The binder covers a surface of loops and short stretches of strand on a bacterial VOC domain-containing protein, including its proline-rich C-terminal tail.

Target sequence: MTSPATHFEIYGEQPAALADFYREALGWKVEQMPGINYWRIQTGAPDGPALHGGLTHKAIPGLNGWMLFVNVASLDDTVAKIVELGGGVVRPKTAVPRTAWVTICQDPAKNIFGIWQADAKAFPMPEPD

Starting binder, a helical miniprotein of 93 residues: SEELREEYRELARKISDALVVKYRKIRAAYGDEVDESDEELRRKFLRRFDRYLDGGDGEALRQALAYLDHLAGLMGVPSEPIDELWRLAQEIQ

Modelled complex:
């Protein structure tokens, strides 16, 4: 089984202003989710080859650049394997509301990437159960 | 030091109190009810931080701060107390 790269995230301290930038610069559809500082990004047609993503606040000092997320069947199992192989967790498990559980990891060379587990019940919670 | 640990506790509690308020509002916006009391929610938001205080190392502190920072930013809690926590964490190293 493979884990495809099917999501990306962009970060900024002023995400609403950054949403305007990408709408104007690249013509992306960028829409804020209800009640939170997270925007969904559509870069093209849903049935085409386009990669879609999210935009949110900057969560970790010094973290810049676009974050690529790989889609996995089990976030917890994948993270355990990453740690076993010499990687690590940069940001603990949280969620995009009603969409996915997410975490940020690093490989042994310190490259940073995201893990995405689709789950319609996911929600950013005080410590996931 | 004990003085620095108390500064951490104070800032983390301030952040968690704000998170509880925002979390309830966000859950309501999604049509959800929250069964937990404010105290239960506060304990859950601080669980990683409390693990650090119970004898965790610098990695445990970093994980606790990354967790709180992300939730606070996502829920719209002001960033200044979190920025101060990161600054204090560097001084403990």
């Amino acid at each position: 089984m493979t884990s495809p790269a099917t999501h990306f995230e962009i970060y900024g301290e002023q995400p609403a202003a950054l949403a305007d930038f990408y709408r104007e610069a690249l013509g992306w559809k960028v829409e804020q989710m209800p009640g939170i500082n997270y925007w969904r990004i559509q870069t093209g047609a849903p049935d085409g080859p386009a990669l879609h993503g999210g935009l949110t606040h900057k969560a970790i000092p010094g973290l810049n650049g676009w974050m690529l997320f790989v889609n996995v069947a089990s976030l917890d199992d994948t993270v355990a394997k990453i740690v076993e192989l010499g990687g690590g967790v940069v940001r603990p498990k949280t969620a995009v509301p009603r969409t996915a559980w997410v975490t940020i990891c690093q490989d042994p060379a310190k490259n940073i990437f995201g893990i995405w587990q689709a789950d319609a019940k996911a929600f950013p919670m005080p410590e996931p159960d | 030091s004990e003085e620095l640990r108390e500064e951490y506790r104070e800032l983390a509690r301030k952040i968690s109190d704000a998170l509880v308020v925002k979390y309830r509002k966000i859950r309501a916006a999604y049509g959800d009810e929250v069964d937990e009391s404010d105290e239960e929610l506060r304990r859950k938001f601080l669980r990683r931080f409390d693990r650090y205080l119970d004898g965790g190392d610098g990695e445990a502190l970093r994980q606790a701060l990354a967790y709180l920072d992300h939730l606070a930013g996502l829920m719209g809690v002001p960033s200044e107390p979190i920025d101060e926590l990161w600054r204090l964490a560097q001084e403990i190293q």

All structures and binding outcomes here are computational predictions, and none comes from an experiment.

The binder's first helix lies against target Pro34, Ile36 and Phe123, and its second meets the tail at Pro126 and Glu127. The third runs past target Val89 to Pro92 toward His57 and Asn37, while the fourth touches Pro61. Each candidate is compared with the parent sequence, the best design at that point.

K44Y, in the second helix, sharply decreases predicted affinity. The tyrosine rests on target Pro126, as the lysine does, but binder Arg48 leaves target Pro92 and binder Gln63 loses its hydrogen bond to the target's Val89 backbone. The bulky ring may shift the surrounding interface.

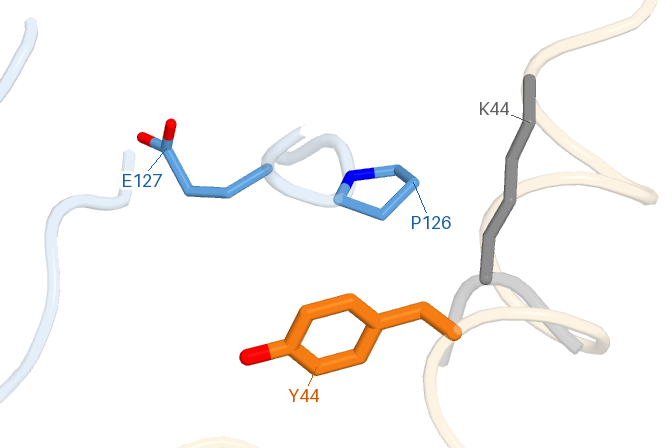
K44Y beside target Pro126 and Glu127, with the old side chain gray, the new one orange and target residues blue. Dashes in these pictures mark polar contacts in a single prediction; the text follows the consensus of the predictions, so the two can differ.

With L74K, at the end of the third helix, predicted binding is much weaker. Leucine lies against target Tyr38 and Pro124. Lysine keeps the backbone hydrogen bond with target Asn37 but trades those contacts for Ile36 and the Ala95 backbone, probably poor compensation for placing a charge among nonpolar groups.

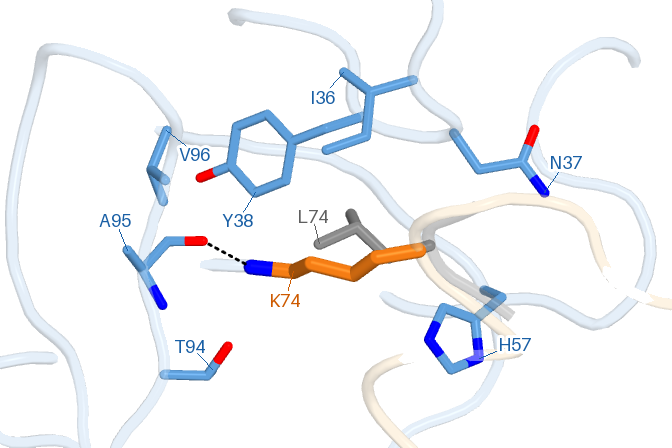
L74K among target Ile36, Asn37, Tyr38 and Ala95.

I26V, in the first helix, is expected to enhance affinity and enters the parent sequence. Valine, one carbon smaller, retains target Ile36 and Phe123 while giving up Gly35. It may fit more comfortably, although no new contact explains the gain.

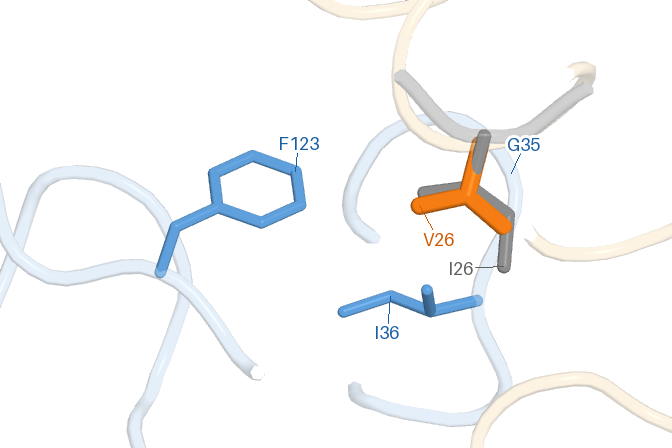
I26V with target Gly35, Ile36 and Phe123.

The predicted effect of L71K, in the third helix, is strongly negative. Leucine touches target Pro126, whereas lysine forms hydrogen bonds with Thr94 and the Pro124 backbone and a salt bridge with Glu127. These bonds presumably fail to repay the cost of stripping water from the charge, and binder Phe45 also loses target Pro126.

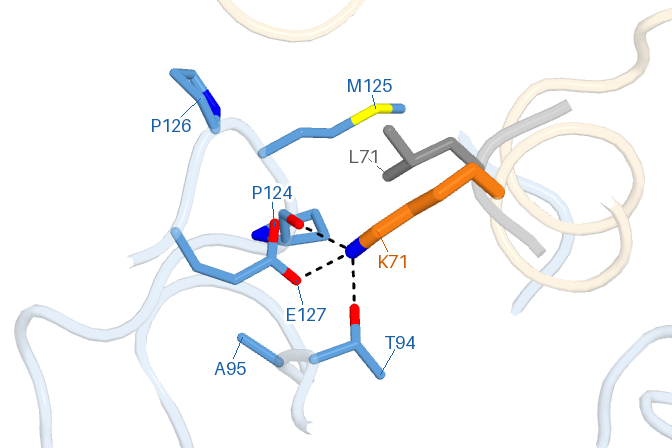
L71K near target Thr94, Pro124, Pro126 and Glu127.

A66V, also in the third helix, increases predicted affinity and is carried forward. Alanine has no consistent partner here, while valine reaches target Ile60, Pro61 and Arg91. Its branched side chain plausibly fills a gap between these two target segments.

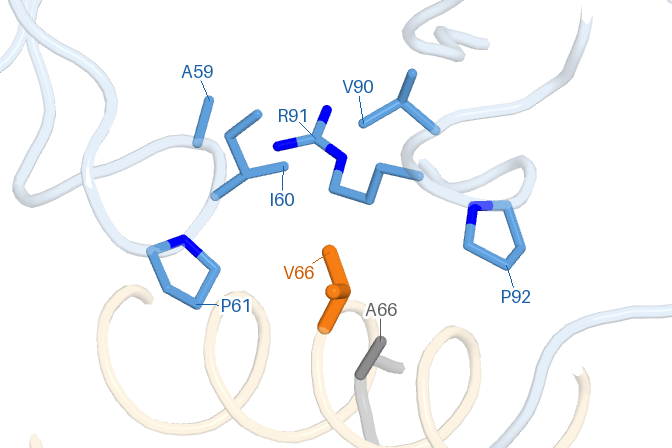
A66V with target Ile60, Pro61 and Arg91.

G76D, in the loop after the third helix, is expected to reduce affinity. Both residues only graze target Asn37, so the local contacts offer no explanation. The loop may need glycine's flexibility, since binder Tyr23, Tyr67 and Leu71 all lose contacts with the target's tail.

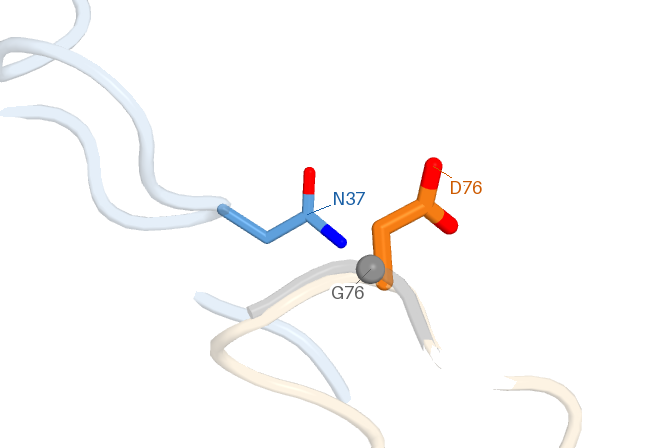
G76D beside target Asn37.

For R27S/A29E/R47N/Y67F, predicted binding is stronger, and this candidate becomes the parent sequence. In the binder's first helix, Ser27 keeps target Phe123 and Glu29 settles against target Pro34. In the second, Asn47 replaces a salt bridge to target Glu127 with a hydrogen bond. In the third, Phe67 gives up target Thr94 and the tyrosine's hydrogen bond to the Met125 backbone, but keeps Pro92, Glu127 and Pro128 and adds Pro126. Aromatic rings generally pair well with prolines, though no single mutation can be given the credit.

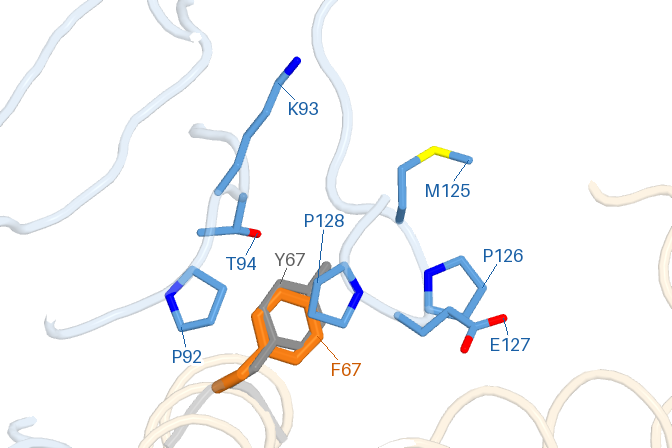
Y67F among target Pro92, Thr94 and Met125 to Pro128.

D32F/N47Y/R48Y/Q63V greatly decreases predicted affinity. The candidate cannot be placed reliably on the target, so its contacts are unknown. It removes the salt bridge from binder loop residue Asp32 to target Arg98, along with the side chains that bond to target Glu127 and Val89 and touch Pro128. Losing so much polar character may be responsible, but the effects cannot be separated.

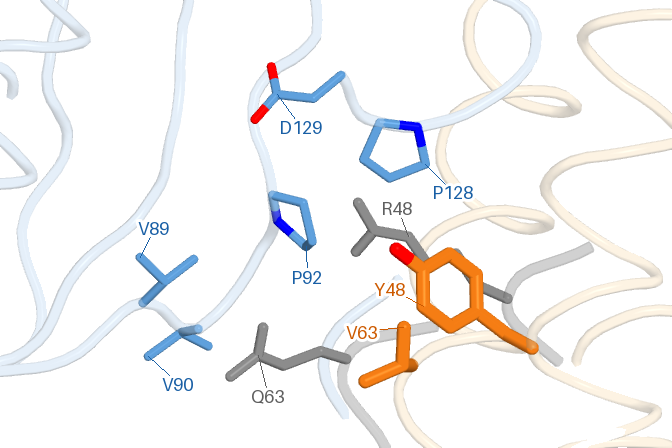
R48Y/Q63V near target Val89, Pro92 and Pro128, with the candidate overlaid on the parent's pose.

F67V has a negative predicted effect. Of the ring's target partners, valine keeps only Pro92, losing Pro126, Glu127 and Pro128. It appears too short to span the distance to the tail, and new hydrogen bonds from binder Arg48 to the tail's backbone do not make up the difference.

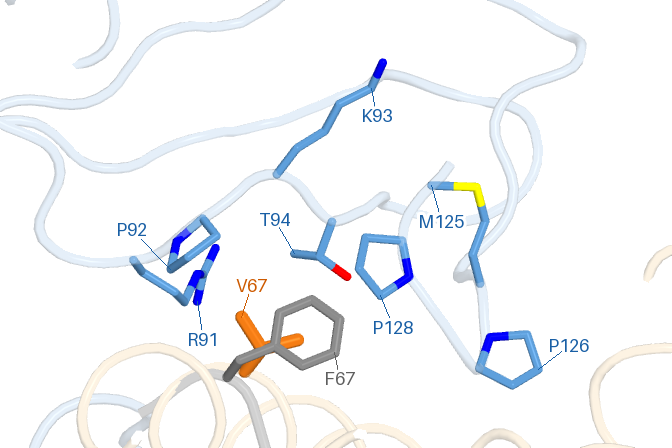
F67V with target Pro92, Pro126 and Pro128.

D69R, in the third helix, leaves predicted affinity about the same, so the parent sequence stands. Aspartate's hydrogen bond to target His57 gives way to bonds with the Lys58 and Ala59 backbone, and contact with Ala59 persists. One polar arrangement seems to substitute for the other despite the reversed charge.

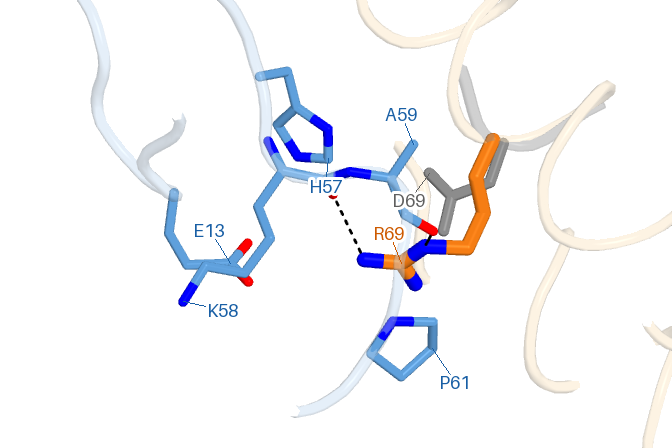
D69R beside target His57, Lys58 and Ala59.

With Y23D/V26N/K44L/F67M, predicted binding is far weaker, and no dependable arrangement of the complex emerges. In the parent sequence, Tyr23 and Val26 cover target Phe123, while Lys44 and Phe67 meet target Pro126 and Glu127. Making the first pair small and polar could spoil a hydrophobic patch, but any of the mutations may contribute.

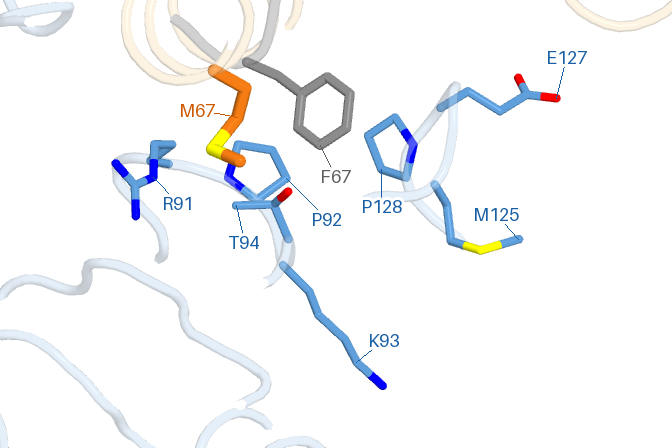
F67M near target Pro92, Glu127 and Pro128, with the candidate overlaid on the parent's pose.

The predicted effect of E59D, early in the third helix, is neutral, and it is not adopted. Glutamate only brushes target Val89 and the shorter aspartate makes no lasting contact, so there is apparently little to lose.

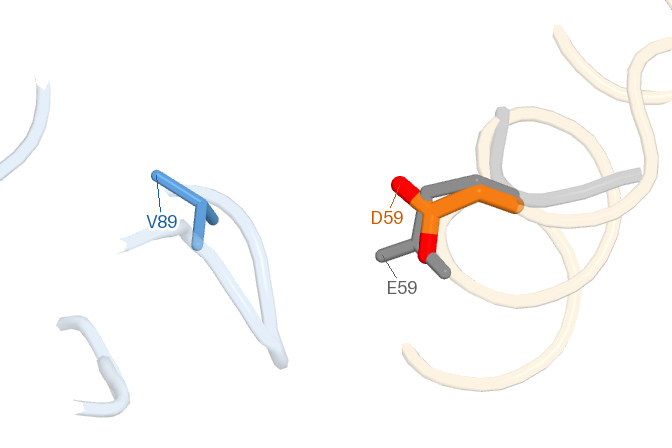
E59D near target Val89.

Q63I/D69A/L71I/G73E, all in the third helix, is expected to reduce affinity. Binder Ile63 keeps target Pro92 without the bond to Val89, and binder Ala69 loses target His57 and Ala59. Binder Ile71 moves from target Pro126 to Met125, while binder Glu73 adds contact with target His57. Farther away, binder Tyr23 and Tyr30 each lose a hydrogen bond, suggesting a broader shift that cannot be assigned to one mutation.

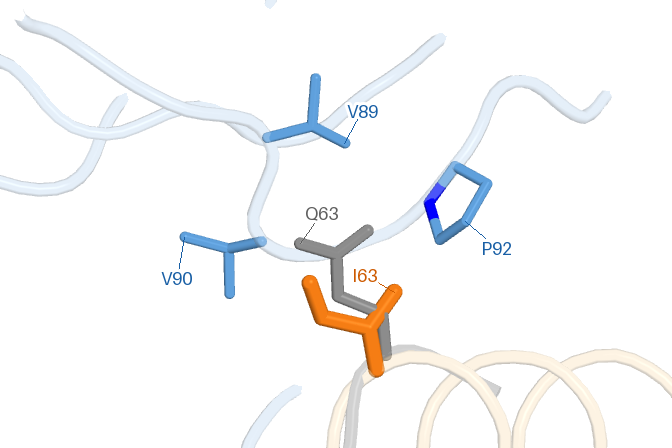
Q63I with target Val89, Val90 and Pro92.

Q63A leaves predicted binding essentially unchanged, and the parent sequence keeps glutamine. Alanine still touches target Pro92 but lacks the hydrogen bond to the Val89 backbone. That bond therefore looks dispensable, and its loss alone is unlikely to explain the earlier setbacks.

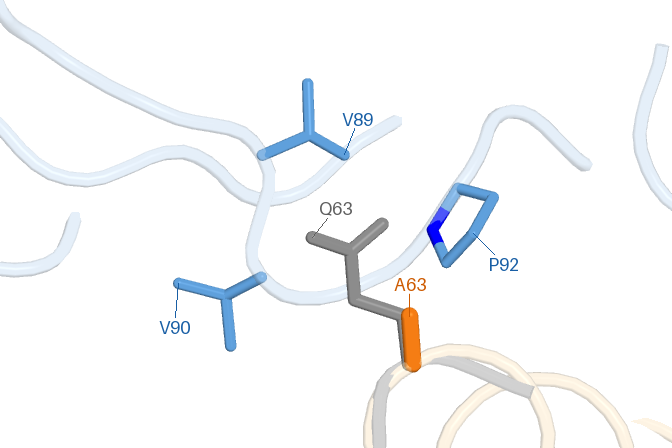
Q63A with target Val89, Val90 and Pro92.

F67L decreases predicted affinity. Leucine contacts target Pro92 and Thr94 but, like valine, misses the tail. In both candidates binder Asp69 also loses target His57 and Ala59. Hydrophobicity alone seems insufficient here without the ring's reach and flat face.

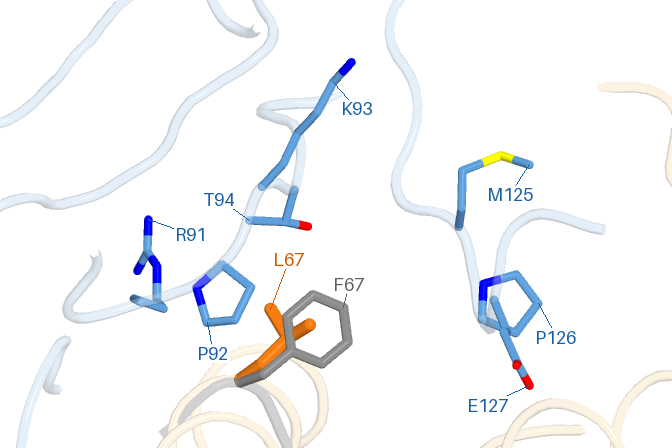
F67L among target Pro92, Thr94, Pro126 and Glu127.

V66A, which restores the starting residue, makes no appreciable difference to predicted affinity, and valine stays. Alanine loses target Ile60 but now touches Arg91, and binder Phe67 gains target Thr94. Valine's earlier advantage may depend on its surroundings, which have since changed.

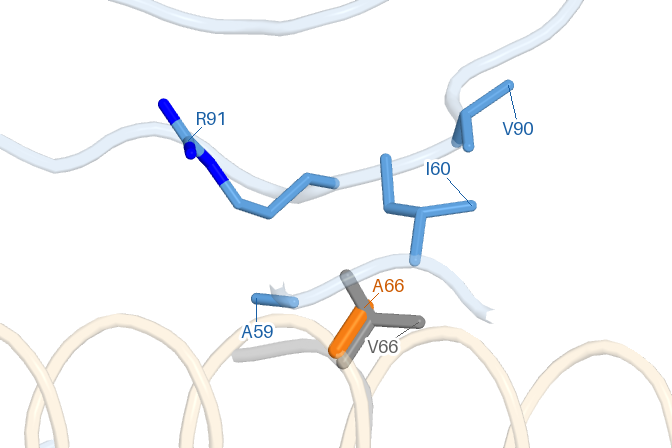
V66A with target Ile60 and Arg91.

The best design overall carries I26V/R27S/A29E/R47N/A66V/Y67F. Its predicted binding is much stronger than that of the starting design, and its interface is modelled with confidence.

Final sequence: SEELREEYRELARKISDALVVKYRKVSAEYGDEVDESDEELRRKFLNRFDRYLDGGDGEALRQALVFLDHLAGLMGVPSEPIDELWRLAQEIQ

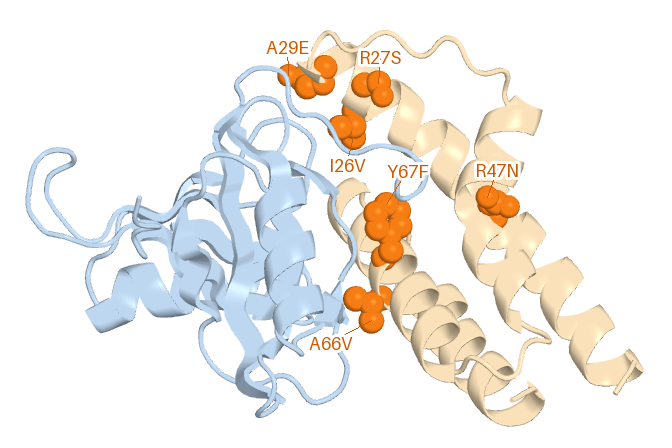
The final complex, with the target pale blue, the binder pale orange and side chains that differ from the start as orange spheres.

On this target, the predictions favor nonpolar packing against the prolines and Phe123, bordered by polar contacts. Binder position 67 does best with an aromatic ring linking target Pro92 to the tail. Leucines suit binder positions 71 and 74, against target Pro126 and the Ile36 to Tyr38 loop respectively. Valine is preferred to isoleucine at binder position 26, while at 66 either valine or alanine serves in the final setting. Binder Tyr23 and Tyr30 flank target Phe123, and binder Asp32 pairs with target Arg98, though none of these is tested alone. Binder positions 59, 63 and 69 tolerate the single mutations tried.

The predictions argue against lysine at binder positions 71 and 74, even when it adds hydrogen bonds, and against a smaller aliphatic residue at 67, tyrosine in place of Lys44, or aspartate in place of Gly76.